User: Which surface of the DUF503 domain-containing protein from a Marinimicrobia bacterium does this 85-residue minibinder cover?

Target: MAVGILHLELRLLSPRSLKEKRSILKPLKNYLQKTHGVSVAEVEHQDSWQLTGLEIALVSNDRSFLQTALSQLSRSLENKFPVMLSREQVELR

Starting binder: SPEEEEAQEDFEFASKSLRFTIRKLKKILASPDPKSPESKESADALKLWADHLMEEYFGSLLPEQQEKILKLYAEVEEIYNKIMN

This is the structural model for those sequences.
């Protein structure tokens, strides 16, 4: 059994306030949790309008599944929210 | 006034976000398989975000801004329903 962690840094292109940032992040986090069954938390850049650092966790017996599923999340987000990938790293434990 | 300035900023953000949503939904509808499970998943995510924007921003807008936002949201609903039905 393994825990996959996706470390994801996103640039938010439209917000001009923390209120507007939350208006993107809240539905984005909800989408990840409901559609992909992951746990999500903002862990960096909480004071920035322009950046967010997320940690996304998933548990499985299948390490190959973890790598594939987590590696695909950033592209899915760019197609649905006004965000751009800045950094992405998958970690298996 | 400060209240009118905040409403204008909220209107601009909500409008831009709904136009982004419309653009993405139109792209899905124009794709080779607009009713695939992948297309419907993307449409659902876009609709969820549009619904959140309405919930958060609509009530604080000026009446003429509300009228414009409802028009954009109706277009979101129209395209979304074409994908899902």
């Amino acid at each position: 059994m393994a825990v996959g962690i996706l470390h994801l840094e996103l640039r938010l292109l439209s917000p001009r306030s923390l209120k507007e940032k939350r208006s993107i992040l809240k539905p984005l986090k909800n989408y990840l949790q409901k559609t992909h069954g992951v746990s999500v938390a903002e862990v960096e850049h909480q004071d920035s309008w322009q950046l967010t650092g997320l940690e996304i966790a998933l548990v499985s017996n299948d390490r190959s599944f973890l790598q594939t599923a987590l590696s695909q999340l950033s592209r899915s987000l760019e197609n649905k929210f006004p965000v751009m990938l800045s950094r992405e790293q998958v970690e298996l434990r | 006034s400060p209240e009118e300035e905040e409403a204008q900023e909220d209107f601009e953000f909500a409008s831009k976000s709904l136009r982004f949503t419309i653009r993405k939904l139109k792209k899905i509808l124009a794709s080779p398989d607009p009713k695939s499970p992948e297309s419907k998943e993307s449409a659902d995510a876009l609709k969820l975000w549009a619904d959140h924007l309405m919930e958060e921003y609509f009530g604080s807008l000026l009446p003429e801004q509300q009228e414009k936002i409802l028009k954009l949201y109706a277009e979101v609903e129209e395209i979304y329903n074409k994908i899902m039905n």

Reply: Its first two helices cover the target's helical residues from Lys19 to Thr35, a helix end at Lys80, and loop residues including Ser14, Arg16, Phe81 and Pro82. All structures and binding effects here are model predictions, not experimental findings.

User: Do the binder edits Glu12→Asp and Glu56→Leu strengthen binding?

Reply: No, predicted binding gets much weaker, with no reliable placement on the target. Glu12 forms a salt bridge with target Arg16, which the shorter aspartate may not reach, while Glu56 only grazes target Ser23. Either edit could be responsible.

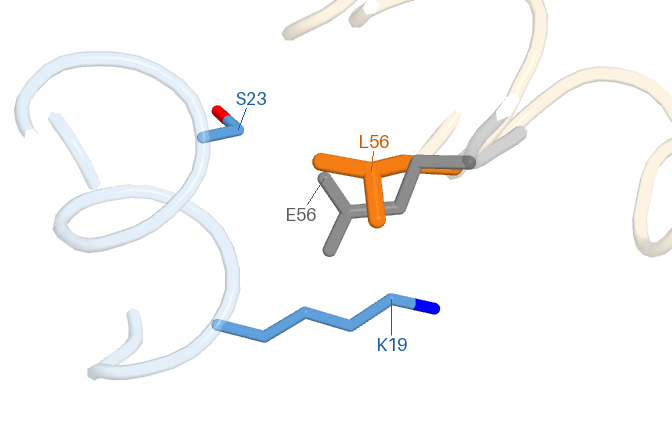
Glu56→Leu near target Lys19 and Ser23, with the old side chain gray, the new one orange and target residues blue. Only one of the repeated predictions is pictured each time, with dashes for its possible hydrogen bonds; the discussion ignores those that don't recur across predictions.

User: Does Leu48→Phe with His52→Asn tend to improve or spoil binding?

Reply: It is predicted to improve it, and this variant becomes the working design. Leu48 has no lasting target contact, whereas phenylalanine lies against target Pro27 and Asn30. Asn52 merely brushes target Ser23, Lys26 and Pro27, where histidine packs. The new ring plausibly covers more surface, though the edits share the result.

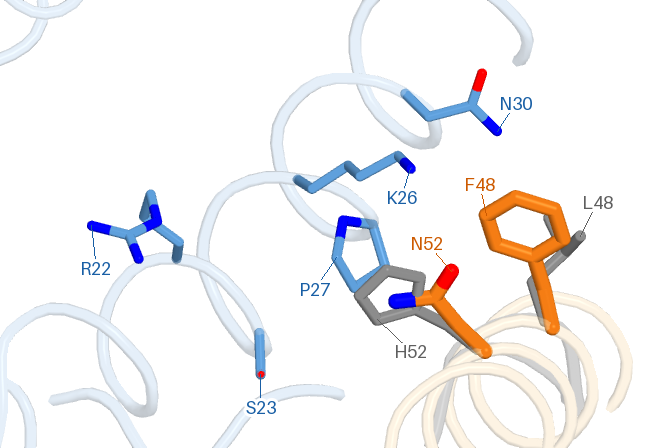
Leu48→Phe and His52→Asn beside target Ser23, Lys26, Pro27 and Asn30.

User: Should Asp10→Glu with Ala45→Leu be avoided?

Reply: Yes, predicted binding drops sharply, leaving no dependable pose. Asp10 pairs with target Lys19, and Ala45 sits against target Tyr31 and Lys80. Both replacements are larger and might disturb the fit.

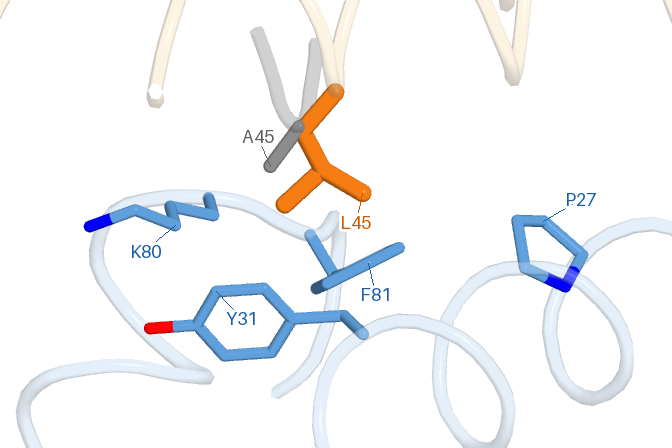
Ala45→Leu near target Tyr31, Lys80 and Phe81.

User: Might the variant with Phe13→Tyr and Glu41→Thr bind more poorly?

Reply: Yes, far poorer binding is expected, and the complex is uncertain. Phe13 rests on target Glu20, Ser23 and Ile24, where an added hydroxyl may be hard to accommodate. Threonine also shortens the side chain that meets target Thr35.

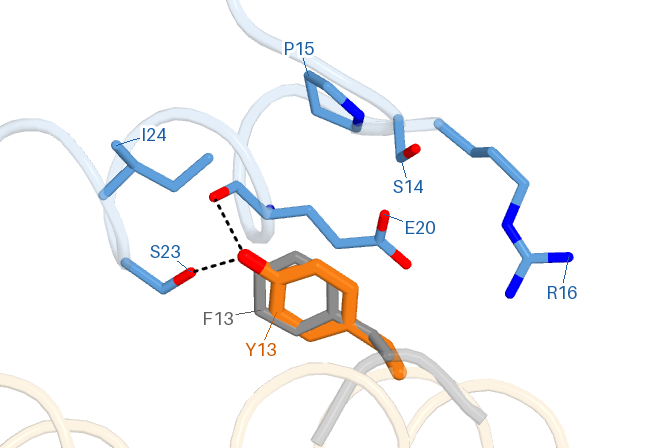
Phe13→Tyr among target Glu20, Ser23 and Ile24.

User: Do Glu6→Asp and Phe13→Met strengthen binding?

Reply: No, modelled binding is much weaker, with no trustworthy pose. Glu6 hardly reaches target Lys19 in the working design, so suspicion falls more on exchanging Phe13's flat ring for a flexible chain.

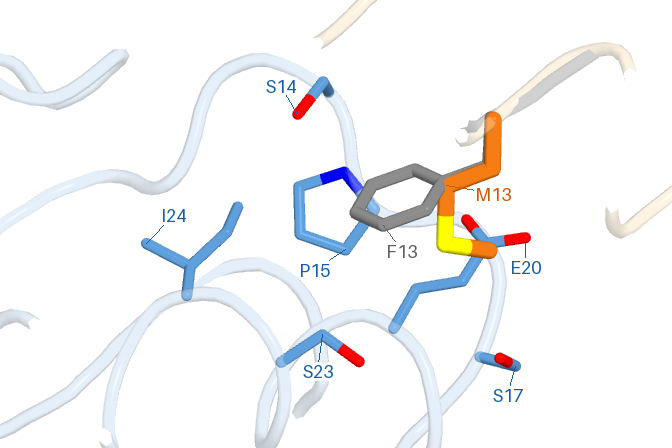
Phe13→Met, overlaid on the earlier design's pose, near target Glu20, Ser23 and Ile24.

User: Does Glu41→Lys with Phe48→Leu improve or spoil binding?

Reply: It spoils it badly in the prediction, and no clear arrangement emerges. The ring against target Pro27 and Asn30 is gone, and the charge beside target Thr35 is reversed. The starting design docks with Leu48, so that reversion alone seems an incomplete explanation.

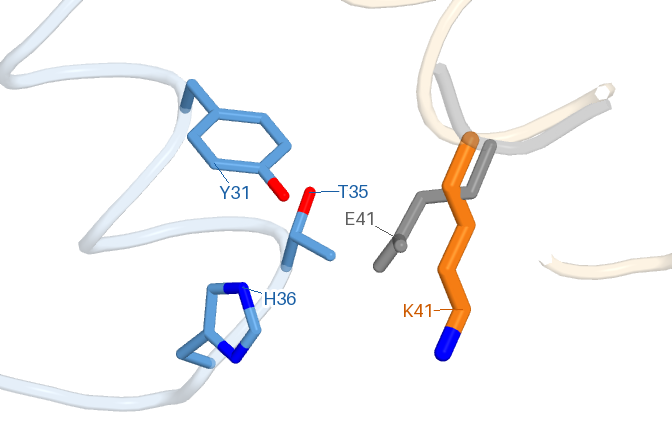
Glu41→Lys near target Tyr31, Thr35 and His36.

User: Should Lys24→Arg with Tyr57→Arg be avoided?

Reply: Yes, computed binding falls steeply, without a credible pose. The binder's Lys24 only skims target Glu78 and Asn79. Tyr57, however, lies against target Lys19 and Ser23 and hydrogen-bonds to the serine. Arginine there removes the ring and may repel the lysine.

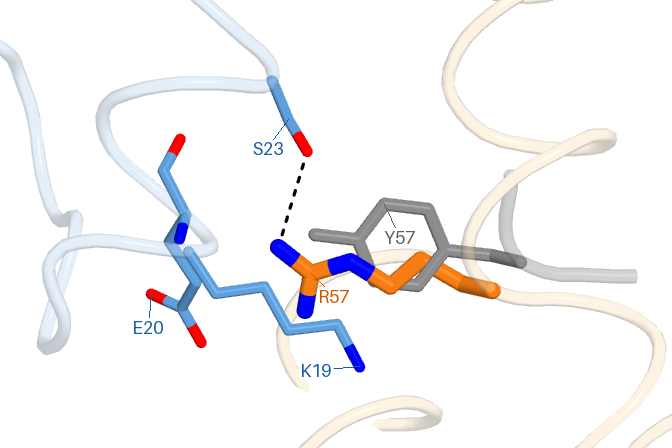
Tyr57→Arg beside target Lys19, Glu20 and Ser23.

User: Might Ala45→Leu with Tyr57→Phe bind more poorly?

Reply: Yes, poorer binding is expected. Phe57 keeps ring contact but cannot hydrogen-bond to target Ser23. Leu45 reaches target Phe81, while the binder's Phe20 loses Phe81 and Pro82, and its Asp10 ends up near the like-charged target Glu20. Leucine can therefore fit, but perhaps by shifting the interface.

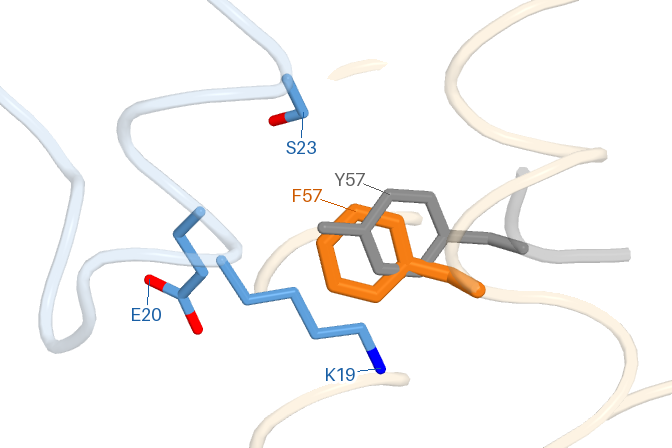
Tyr57→Phe beside target Lys19, Glu20 and Ser23.

User: Do Glu9→Gln and Lys24→Gln strengthen binding?

Reply: Yes, predicted binding strengthens, and both edits enter the working design. Glu9 barely meets target Glu20, whereas Gln9 hydrogen-bonds to it. Swapping an acid for a neutral amide plausibly turns repulsion into attraction. Gln24 makes only light contact with target Asn79, and its share is unclear.

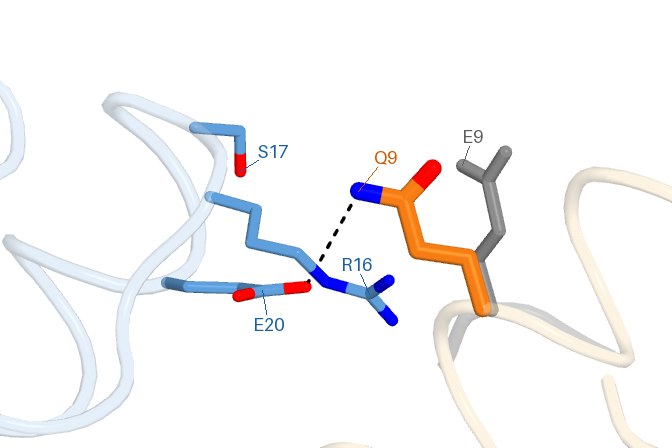
Glu9→Gln near target Arg16, Ser17 and Glu20.

User: Does Phe13→Leu with Glu56→Gln tend to improve or spoil binding?

Reply: It is predicted to spoil it severely, with no settled pose. Leucine may fill the space over target Glu20, Ser23 and Ile24 less well than the ring. Glu56 now hydrogen-bonds to target Ser23, so changing it could also matter.

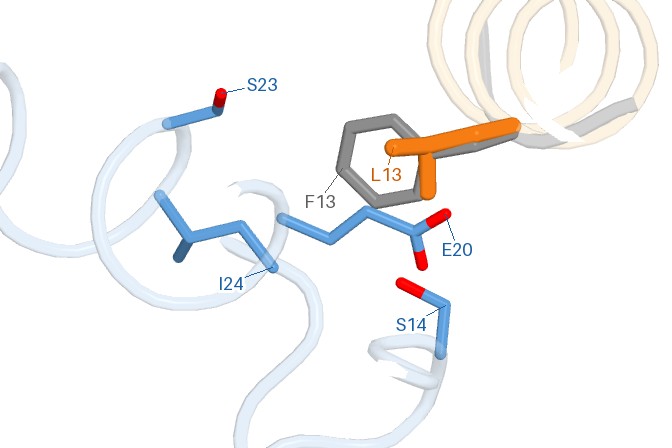
Phe13→Leu, overlaid on the earlier design's pose, near target Glu20, Ser23 and Ile24.

User: Should Glu12→Asp with Ala45→Arg be avoided?

Reply: Yes, expected binding drops greatly, and the binder's placement is unresolved. Aspartate again shortens the partner of target Arg16. Arginine replaces a tiny side chain against target Tyr31 with a long, positive one near target Lys80, possibly causing crowding and repulsion.

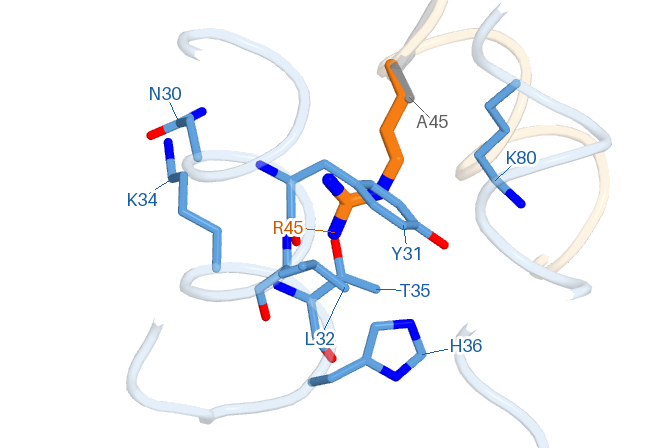
Ala45→Arg, overlaid on the earlier design's pose, near target Tyr31, Thr35 and Lys80.

User: Might Gln9→Met with Asn52→His bind more poorly?

Reply: Yes, weaker binding is predicted. Met9 gives up the hydrogen bond to target Glu20, though a backbone hydrogen bond to target Arg16 appears. His52 packs against target Lys26 and Pro27 more than asparagine does, which evidently fails to rescue the pair.

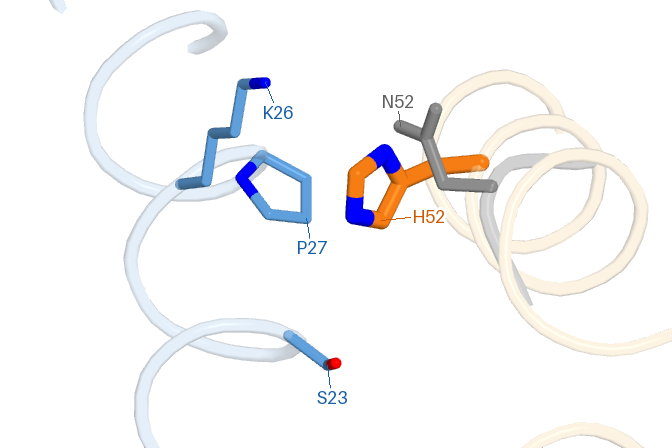
Asn52→His beside target Ser23, Lys26 and Pro27.

User: Do Glu41→Val and Phe48→Met strengthen binding?

Reply: No, modelled binding gets weaker. Valine only brushes target Tyr31 and Thr35, where glutamate packs. Methionine loses target Asn30 and scarcely touches Pro27. The looser contact at both positions probably explains the decline.

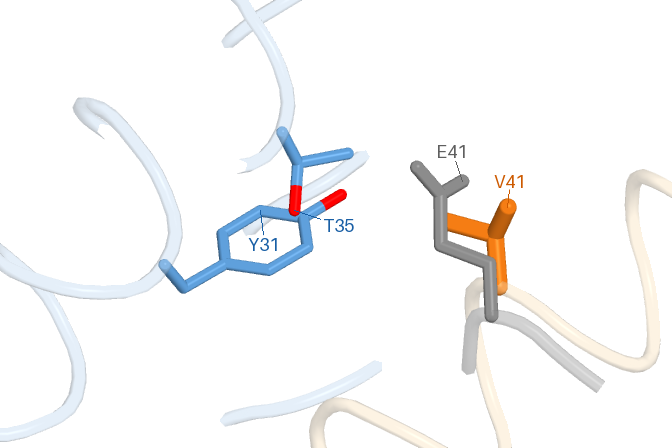
Glu41→Val beside target Tyr31 and Thr35.

User: Does Thr21→Val with Trp49→Phe improve or spoil binding?

Reply: It greatly improves predicted binding, giving a new working design. Phe49 keeps tryptophan's packing against target Ile24, Pro27, Phe81 and Pro82, but loses its hydrogen bond to the backbone of target Ser23. Neither residue at binder position 21 holds a target contact. The contacts do not explain the gain; the smaller ring may fit more comfortably, or valine may help the binder's own packing.

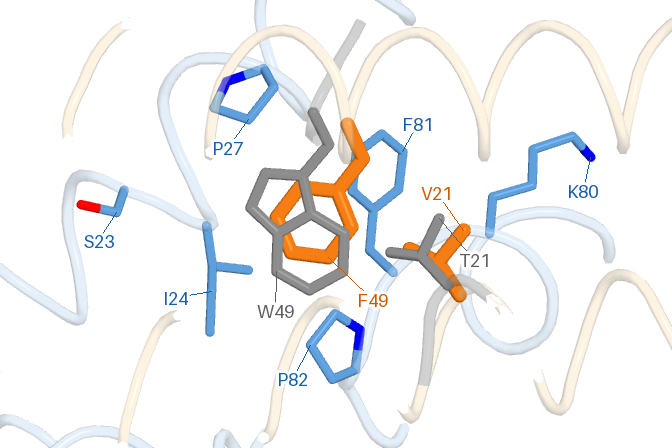
Trp49→Phe and Thr21→Val, with target Ile24, Pro27, Phe81 and Pro82.

User: Should Glu41→Arg with Phe49→Gln be avoided?

Reply: Yes, predicted binding drops a long way. Arg41 loses glutamate's hydrogen bond to target Tyr31. Gln49 hydrogen-bonds to the backbone of target Lys80, but lets go of Ile24 and Pro82. Even a new salt bridge from binder Glu38 to that lysine does not compensate, suggesting that this greasy patch prefers a nonpolar ring.

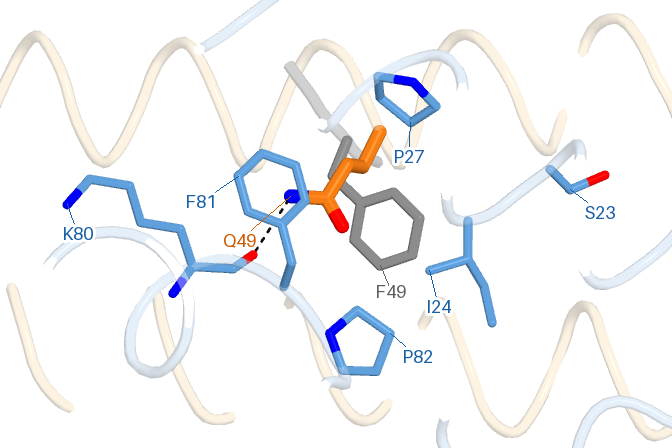
Phe49→Gln among target Ile24, Pro27, Lys80, Phe81 and Pro82.

User: Might Glu6→Gln with Ser17→Asn bind more poorly?

Reply: No, predicted binding is similar, and the working design is kept. Binder positions 6 and 10 both lose their salt bridges to target Lys19, while Asn17 gains a hydrogen bond to target Ser14 that serine lacks. These effects may cancel, or each may be small.

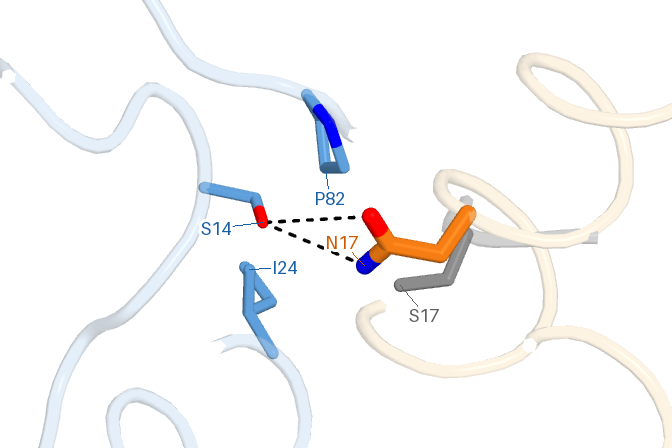
Ser17→Asn near target Ser14, Ile24 and Pro82.

User: Which design comes out best, and what does this target want?

Reply: The best carries Glu9→Gln, Thr21→Val, Lys24→Gln, Leu48→Phe, Trp49→Phe and His52→Asn. It has a confidently modelled interface and is predicted to bind far better than the start.

Final binder: SPEEEEAQQDFEFASKSLRFVIRQLKKILASPDPKSPESKESADALKFFADNLMEEYFGSLLPEQQEKILKLYAEVEEIYNKIMN

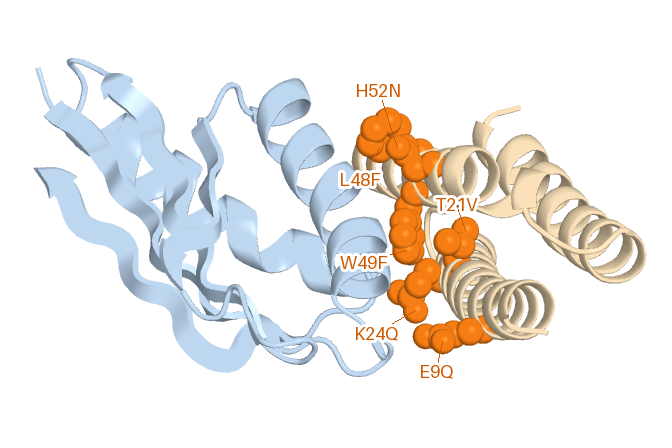
The final complex, with the target pale blue, the binder pale orange and side chains that differ from the start as orange spheres.

Because the edits come in pairs, individual preferences are inferences. The predictions favor an aromatic center on the binder: Phe13 over target Glu20, Ser23 and Ile24; Phe49 against target Ile24, Pro27, Phe81 and Pro82; and Phe48 on target Pro27 and Asn30. The binder's Phe20, never edited, adds cover at target Lys80, Phe81 and Pro82.

Around that center, they favor a small Ala45 and well-matched polar groups: Gln9 for target Glu20, Gln24 for target Asn79, Glu41 for target Tyr31, and Glu56 and Tyr57 for target Ser23. The salt bridges to target Lys19 appear more negotiable.

They argue against replacing Phe13, shortening Glu12, enlarging Ala45, trading Phe49 for a polar side chain, or placing positive charge at binder positions 41, 45 and 57.